Side-chain changes in a minibinder against Pseudomonas ChrR

The target is ChrR, an anti-ECF sigma factor from Pseudomonas, or possibly one domain of it. The site is mostly β-strand, with a few adjoining loops, and the binder is a 74-residue miniprotein. All structures here are computed models, and the binding outcomes are predictions drawn from them rather than measurements.

Target sequence: MRIDTSDPLAWQQQDSREICPLFSAKNEQVCLLRLRPDDPLFTQGIDSAELLVLSGQIETAGQSFERGSWMRLPPGTYPDIAAGSQGATVYLKTGHLLDMPTEA

Starting binder: QESSEYEFFKELYRAFKKIHKRIAKSKNYEDEIFIFKLKDGSEIKFLYFAKYDADDFFGSALQALAYAYLKLNQ

Predicted structure:
């Protein structure tokens, strides 16, 4: 099934952010995420995450991750990662890097 | 006419390949931010944690690039 990200119905509102779900499996969730300026990326702890910045920037620890930047985050809590002054749209993948190994 | 977006993603692909080769050469690799300068002078950053990058970094990164390319072509 193909998702048209230009269609407003592909996006779901969650608080101040918009989410466009792309894929879901037991150990893998993939979405696009739109953040308003200064919105935190994560409001709770994560199992793991990978992201690609599609527009705007993500800021953490005094570093700016502009469009095209990528990060992989181990399980943890990341309250300081947030969109910059222009907001951000990111490709976000979570859960796929379950701490080694869950069963294998 | 879509060459600027195509060239951008080609640059990202090349950057990902360079980082992947560097990781593949390392046996005791520390967490690192890689900085890559694009042709227009802007910088992209790759935050990577060695504990979680050994087995599927490149494949996962390519999936992200493929999706980003498709999104920008709609």
């Amino acid at each position: 099934m193909r998702i048209d990200t230009s269609d407003p119905l592909a996006w779901q509102q969650q608080d101040s952010r918009e989410i466009c779900p792309l894929f879901s499996a037991k150990n893998e969730q993939v979405c696009l995420l739109r953040l308003r300026p200064d919105d935190p990326l994560f409001t709770q702890g994560i199992d793991s995450a990978e992201l690609l910045v599609l527009s705007g920037q993500i800021e953490t620890a005094g570093q700016s991750f502009e469009r095209g930047s990528w990060m992989r985050l181990p399980p943890g809590t990341y309250p300081d990662i947030a969109a910059g002054s222009q907001g951000a749209t990111v490709y976000l993948k979570t859960g796929h890097l379950l701490d080694m190994p869950t069963e294998a | 006419q879509e060459s600027s977006e195509y060239e951008f993603f080609k640059e990202l692909y090349r950057a990902f390949k360079k980082i992947h080769k560097r990781i593949a050469k390392s046996k005791n690799y520390e967490d690192e931010i890689f900085i890559f300068k694009l042709k227009d002078g802007s910088e992209i950053k790759f935050l990577y944690f060695a504990k979680y990058d050994a087995d599927d970094f490149f494949g996962s990164a390519l999936q992200a690039l493929a999706y980003a390319y498709l999104k920008l072509n709609q």

At the outset, the binder's second strand pairs with the target backbone at W70 and R72. Its first helix lies against target R67 and G68, while its second crosses target E50, L52, Y91 and K93. Each variant is compared with its parent, the best design so far.

The first variant is F8S, in the first helix, where the phenylalanine rests against target R67 and G68. Should this substitution be made, recognition of the target is predicted to deteriorate sharply. The model no longer settles on a reliable pose, probably because serine is too small to cover the surface the ring did.

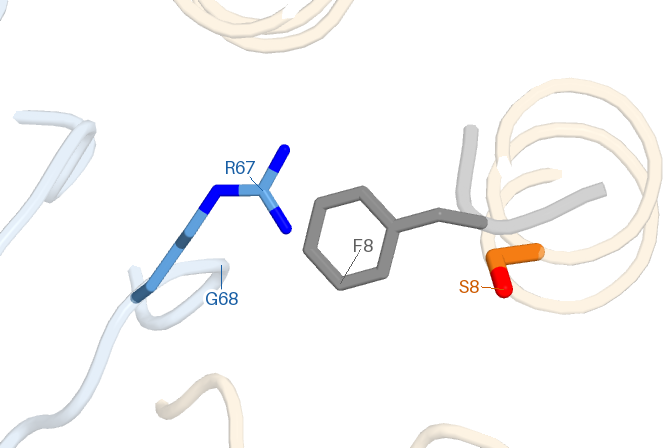
F8S, overlaid on the parent's pose beside target R67 and G68, with the old side chain gray, the new one orange and target residues blue. Each close-up shows one of several predicted models, with close polar atoms joined by dashes; the text follows the consensus of the predictions, so the two can differ.

Next, F16A removes a first-helix ring that touches target W70, and L47V shortens a second-strand leucine lying on target F65 and M71. After these substitutions, the binder is expected to show a large loss in affinity. No dependable pose emerges. Both remove hydrophobic bulk from the interface, and either could be responsible.

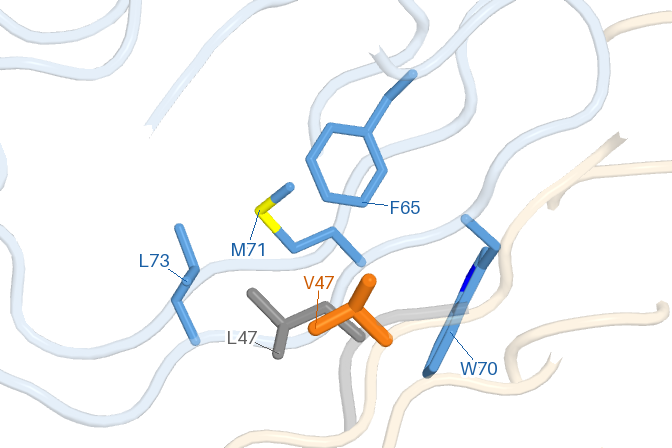
L47V with target F65, W70, M71 and L73.

L47I changes the same leucine, whose backbone pairs with target W70 and R72, and comes with D55M, at a second-helix position making no steady contact. The resulting complex is likely looser than the parent's. Isoleucine still reaches target F65 and M71, but the backbone bond to R72 goes, as does binder S60's bond to target K93. Branching near the backbone may fit poorly here, though the methionine, which also finds no partner, cannot be excluded.

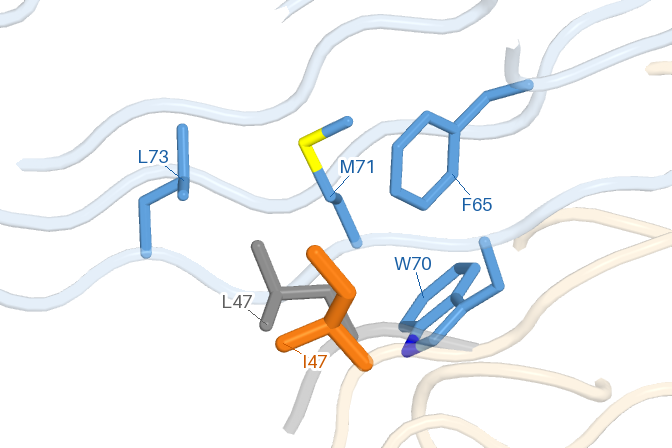
L47I with target F65, W70, M71 and L73.

I44H replaces a second-strand isoleucine that sits against target G68. This variant shows reduced binding in the prediction. Histidine keeps that contact and hydrogen-bonds to the backbone of target R67, but binder K45 loses its bond to target Q63 and binder D56 its backbone bond to target R72. The new polar contact apparently does not pay for the disturbance.

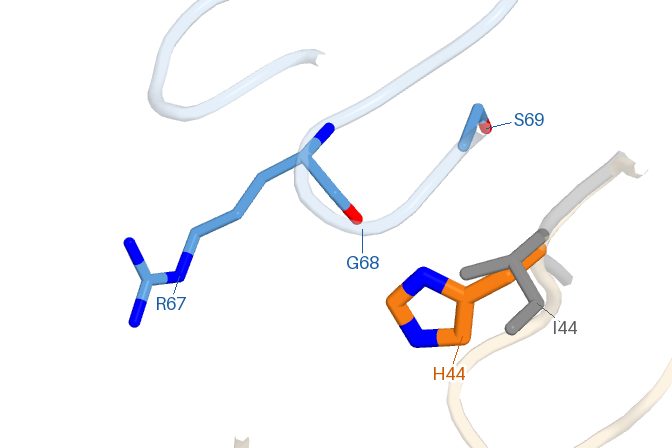
I44H with target R67, G68 and S69.

The next variant combines F49L, D53G, F57D and Y67T. In the loop after the second strand, F49 touches target P74 and D53 grazes target R72; in the second helix, F57 meets target W70 and Y67 covers target L22, L32 and Y91. With all four, computed binding comes out weaker. The pose shifts, and although L49 gains a backbone bond to target R72, the other three new residues make no steady contact. Losing two aromatic contacts at once may be the cost, but no substitution is isolated.

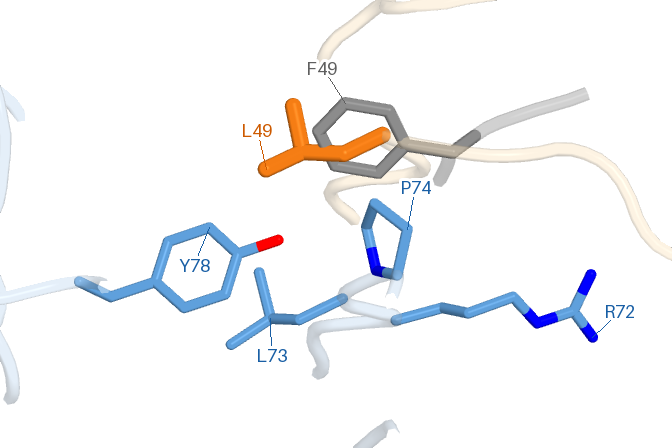
F49L with target R72, L73, P74 and Y78.

F49L appears again, now with F8Y, E30K and Y67N. The parent's F49 lies on target P74, F8 on target R67 and G68, and Y67 on target L22, L32 and Y91, while loop residue E30 has no steady partner. Should these be made, recognition is predicted to improve greatly, and this variant becomes the parent. Y8 keeps a ring against target R67 and adds a hydrogen bond to its backbone. L49 touches target L73 and P74 and bonds to the R72 backbone, N67 hydrogen-bonds to target Y91, and K30 stays free. Adding hydrogen bonds while retaining packing plausibly helps, though the credit belongs to the set.

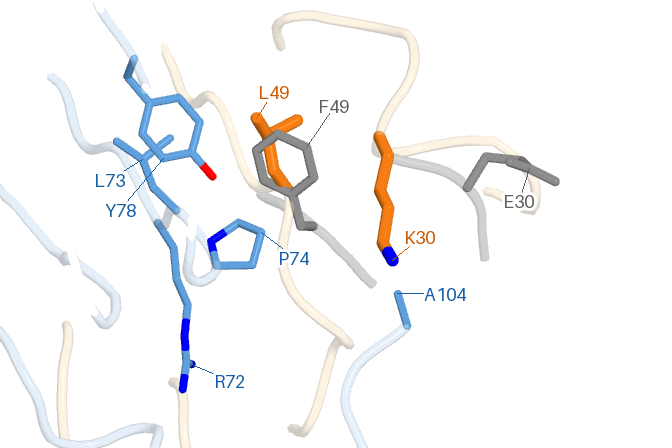
F49L and E30K with target R72, L73, P74, Y78 and A104.

L49M alters that new leucine, and D56E lengthens a second-helix aspartate that forms a salt bridge with target R72, close to the like charge of target E50. After this pair, a large loss in affinity is expected. Methionine reproduces the leucine's contacts, whereas glutamate only brushes target R72. The lost salt bridge is the more visible explanation, suggesting that the right charge also needs the right reach.

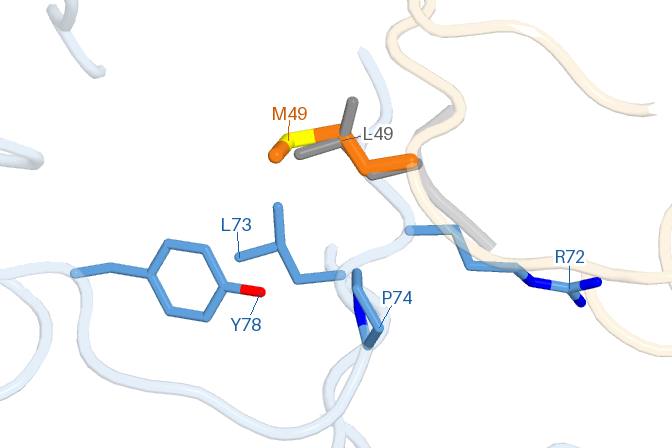
L49M with target R72, L73, P74 and Y78.

F9W, F16L, K30Q and Y48Q come together. Binder F9 grazes target R67, F16 touches target W70, K30 is free, and Y48, on the second strand, packs against and hydrogen-bonds to target R72. The complex is likely far looser, and the model cannot place the binder with confidence. This is the second failure involving the ring at binder position 16, although the bulky tryptophan or the missing tyrosine could also explain it.

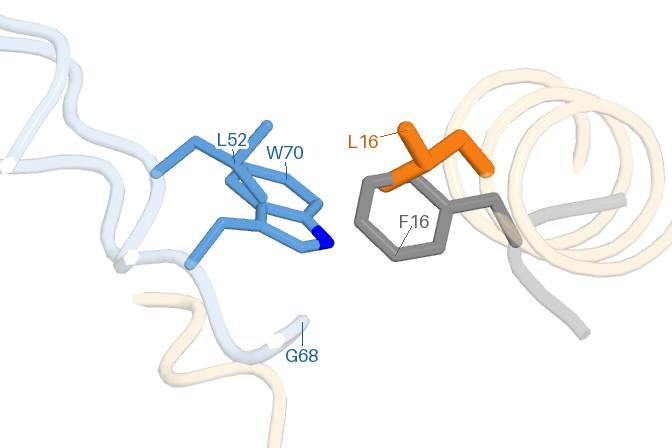
F16L with target L52, G68 and W70.

A64L and L65I change neighbours in the second helix, the alanine facing target W70 and Y91 and the leucine facing target L52. The variant shows greatly reduced predicted binding. Binder I65 keeps its contact, while L64 leaves target W70 and meets E50, L52 and Y91. I suspect leucine is too large where the helix approaches the sheet, and it puts a greasy group beside a carboxylate, but the isoleucine may contribute too.

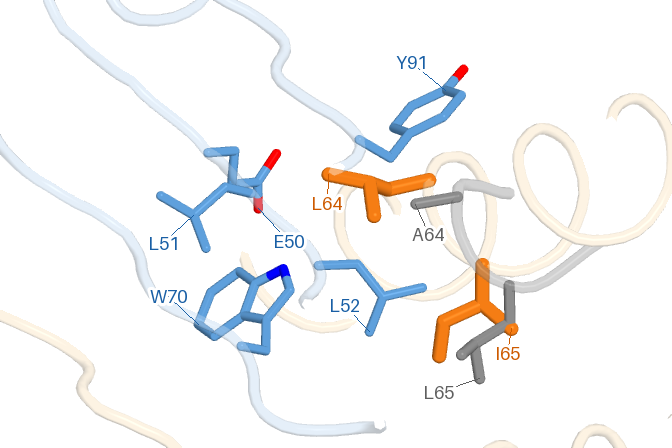
A64L and L65I with target E50, L51, L52, W70 and Y91.

L12I changes a first-helix leucine resting on target G68, and K51R a loop lysine with no steady contact in this parent. With both, modelled binding comes out much weaker. Isoleucine hardly reaches target G68, and arginine finds no partner. Since glycine offers no side chain, the binder may have to supply the reach, and β-branched isoleucine also suits a helix less well.

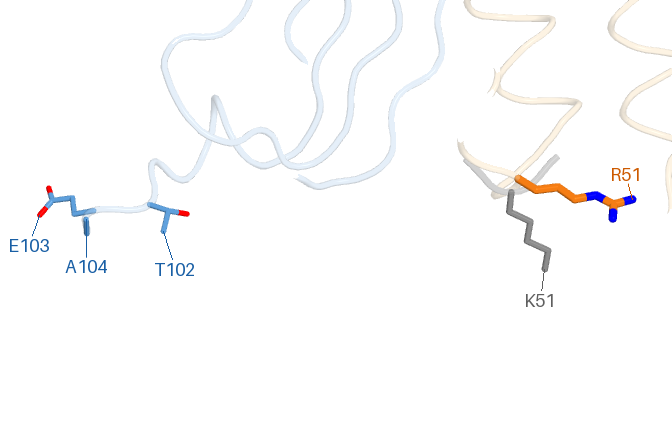
K51R with target T102, E103 and A104.

Next come I33N, F46W, K51L and A68R. On the binder's strands, I33 touches target Q63 and F65 and F46 touches target W70; K51 is free, and A68, in the second helix, skims target L52 and L54. Should all four be made, recognition is predicted to deteriorate severely. No reliable pose remains to inspect. Making a packing residue polar or crowding the interface with larger side chains could each account for that.

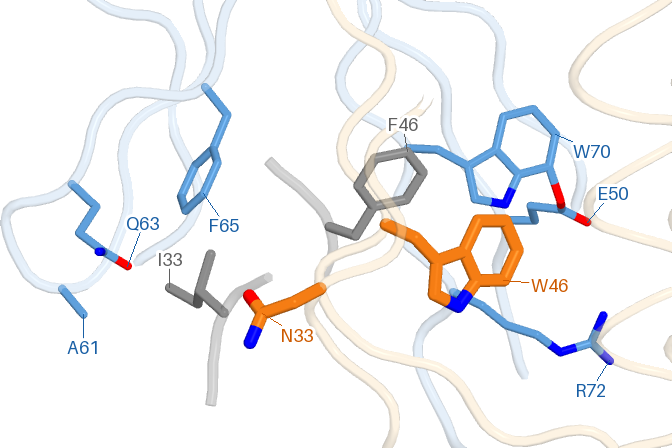
F46W and I33N with target E50, A61, Q63, F65, W70 and R72.

F46Y adds a hydroxyl to the ring against target W70, and K71I replaces a lysine late in the second helix that hydrogen-bonds with target M1 and T5. After these, the binder is expected to gain affinity, and both are carried forward. Y46 stays on target W70, while I71 gives up the polar contacts to pack against target L22. Binder L47 and L49 lose their backbone bonds to target R72, but binder Y52 now lies against it. Covering a target leucine with a hydrophobic side chain is a reasonable source of the gain, though the tyrosine may share in it.

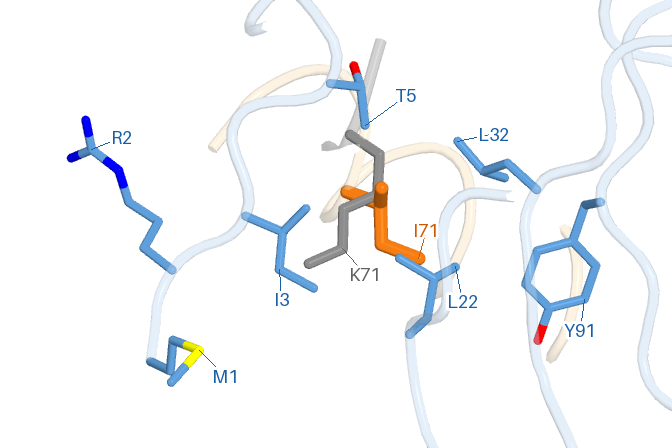
K71I with target M1, R2, I3, T5, L22, L32 and Y91.

F57D now appears alone, removing a ring that in this parent touches target W70 and R72. The complex is likely tighter, and the variant becomes the parent. Aspartate only grazes those two residues, and binder Q74 gains a contact with target R2. A negative charge near the arginine may help, but no salt bridge forms and the contacts do not really explain the gain. The earlier loss with F57D may therefore reflect its companions or its different parent.

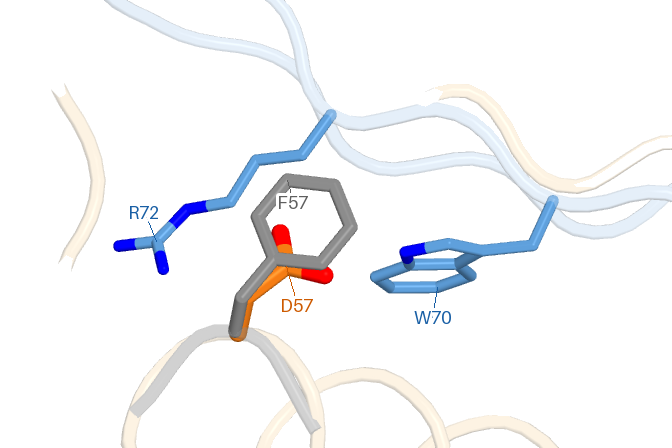
F57D with target W70 and R72.

D56R reverses the charge of a residue that by now only brushes target R72, and L72E replaces a second-helix leucine lying on target L54. This variant shows reduced binding in the model. Binder E72 forms a salt bridge with target R67 but leaves L54, and binder R56 has no steady partner. The bridge may not repay the lost hydrophobic contact, or a positive charge near target R72 may be unwelcome.

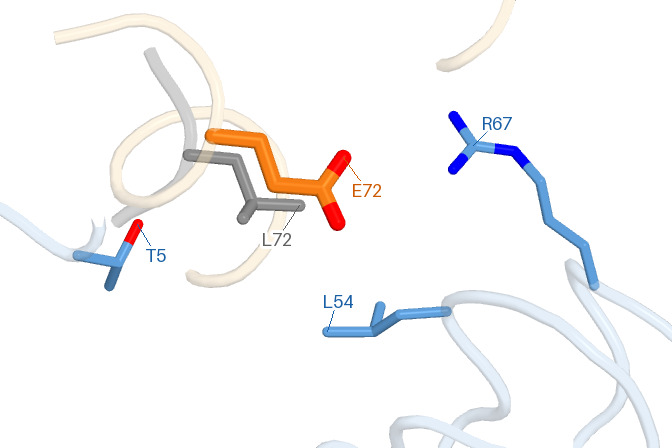
L72E with target T5, L54 and R67.

D56R is also paired with S60D, replacing a second-helix serine that hydrogen-bonds to target E50 and touches target W70. With these, predicted binding comes out weaker. Binder R56 barely reaches target D99, and D60 bridges to target R72 but sits close to E50. Trading a hydrogen bond for repulsion could explain the result, as could the arginine shared with the previous variant.

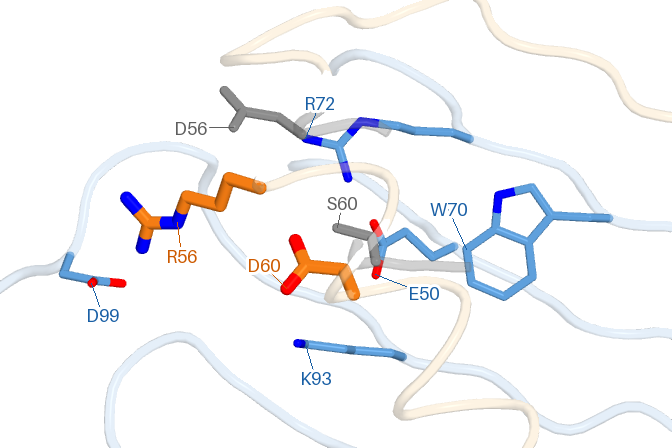
S60D and D56R with target E50, W70, R72, K93 and D99.

I44V trims the isoleucine on target G68, and A64S adds a hydroxyl to the alanine now nestled among target L52, W70 and Y91. Should both be made, recognition is predicted to deteriorate sharply. Valine still touches target G68. Serine hydrogen-bonds to target E50 and K93 but loses L52 and W70, and binder F16 also leaves target L52. Together with A64L, this suggests that the position needs something both small and nonpolar, although neither substitution was tested alone.

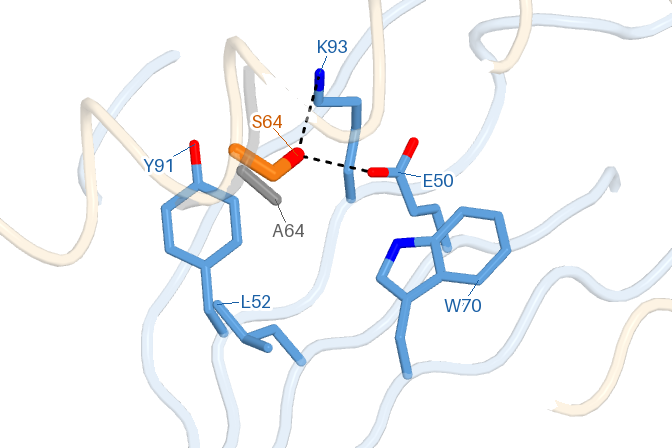
A64S with target E50, L52, W70, Y91 and K93.

The best design overall is the variant that added F57D alone. It carries F8Y, E30K, F46Y, F49L, F57D, Y67N and K71I, and is predicted to bind far better than the starting design, with a confidently modelled interface.

Final binder: QESSEYEYFKELYRAFKKIHKRIAKSKNYKDEIFIFKLKDGSEIKYLYLAKYDADDDFGSALQALANAYLILNQ

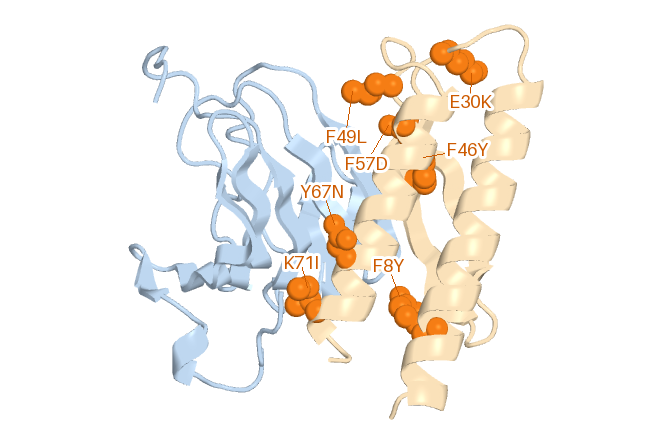
The final complex, with the target pale blue, the binder pale orange and side chains that differ from the start as orange spheres.

The predictions favor a binder that pairs a strand with the target backbone at W70, through binder K45 and L47, and surrounds it with closely fitted hydrophobic side chains. They favor an aromatic ring at binder position 8 against target R67, and isoleucine at 44 and leucine at 12 over target G68. With less certainty, since these changed only in groups, they favor binder F16, Y46 and A64 around target W70, I33 and L47 on target F65, L49 on target P74, I71 on target L22 and L72 on target L54.

Polar residues fare best in the models as binder S60 beside target E50, N67 beside target Y91, and aspartates at 56 and 57 near target R72. The changes to avoid appear to be shrinking the first helix's rings, enlarging or polarizing binder A64, placing arginine at binder position 56, and giving up hydrophobic packing for a new hydrogen bond or salt bridge on the assumption that it will compensate.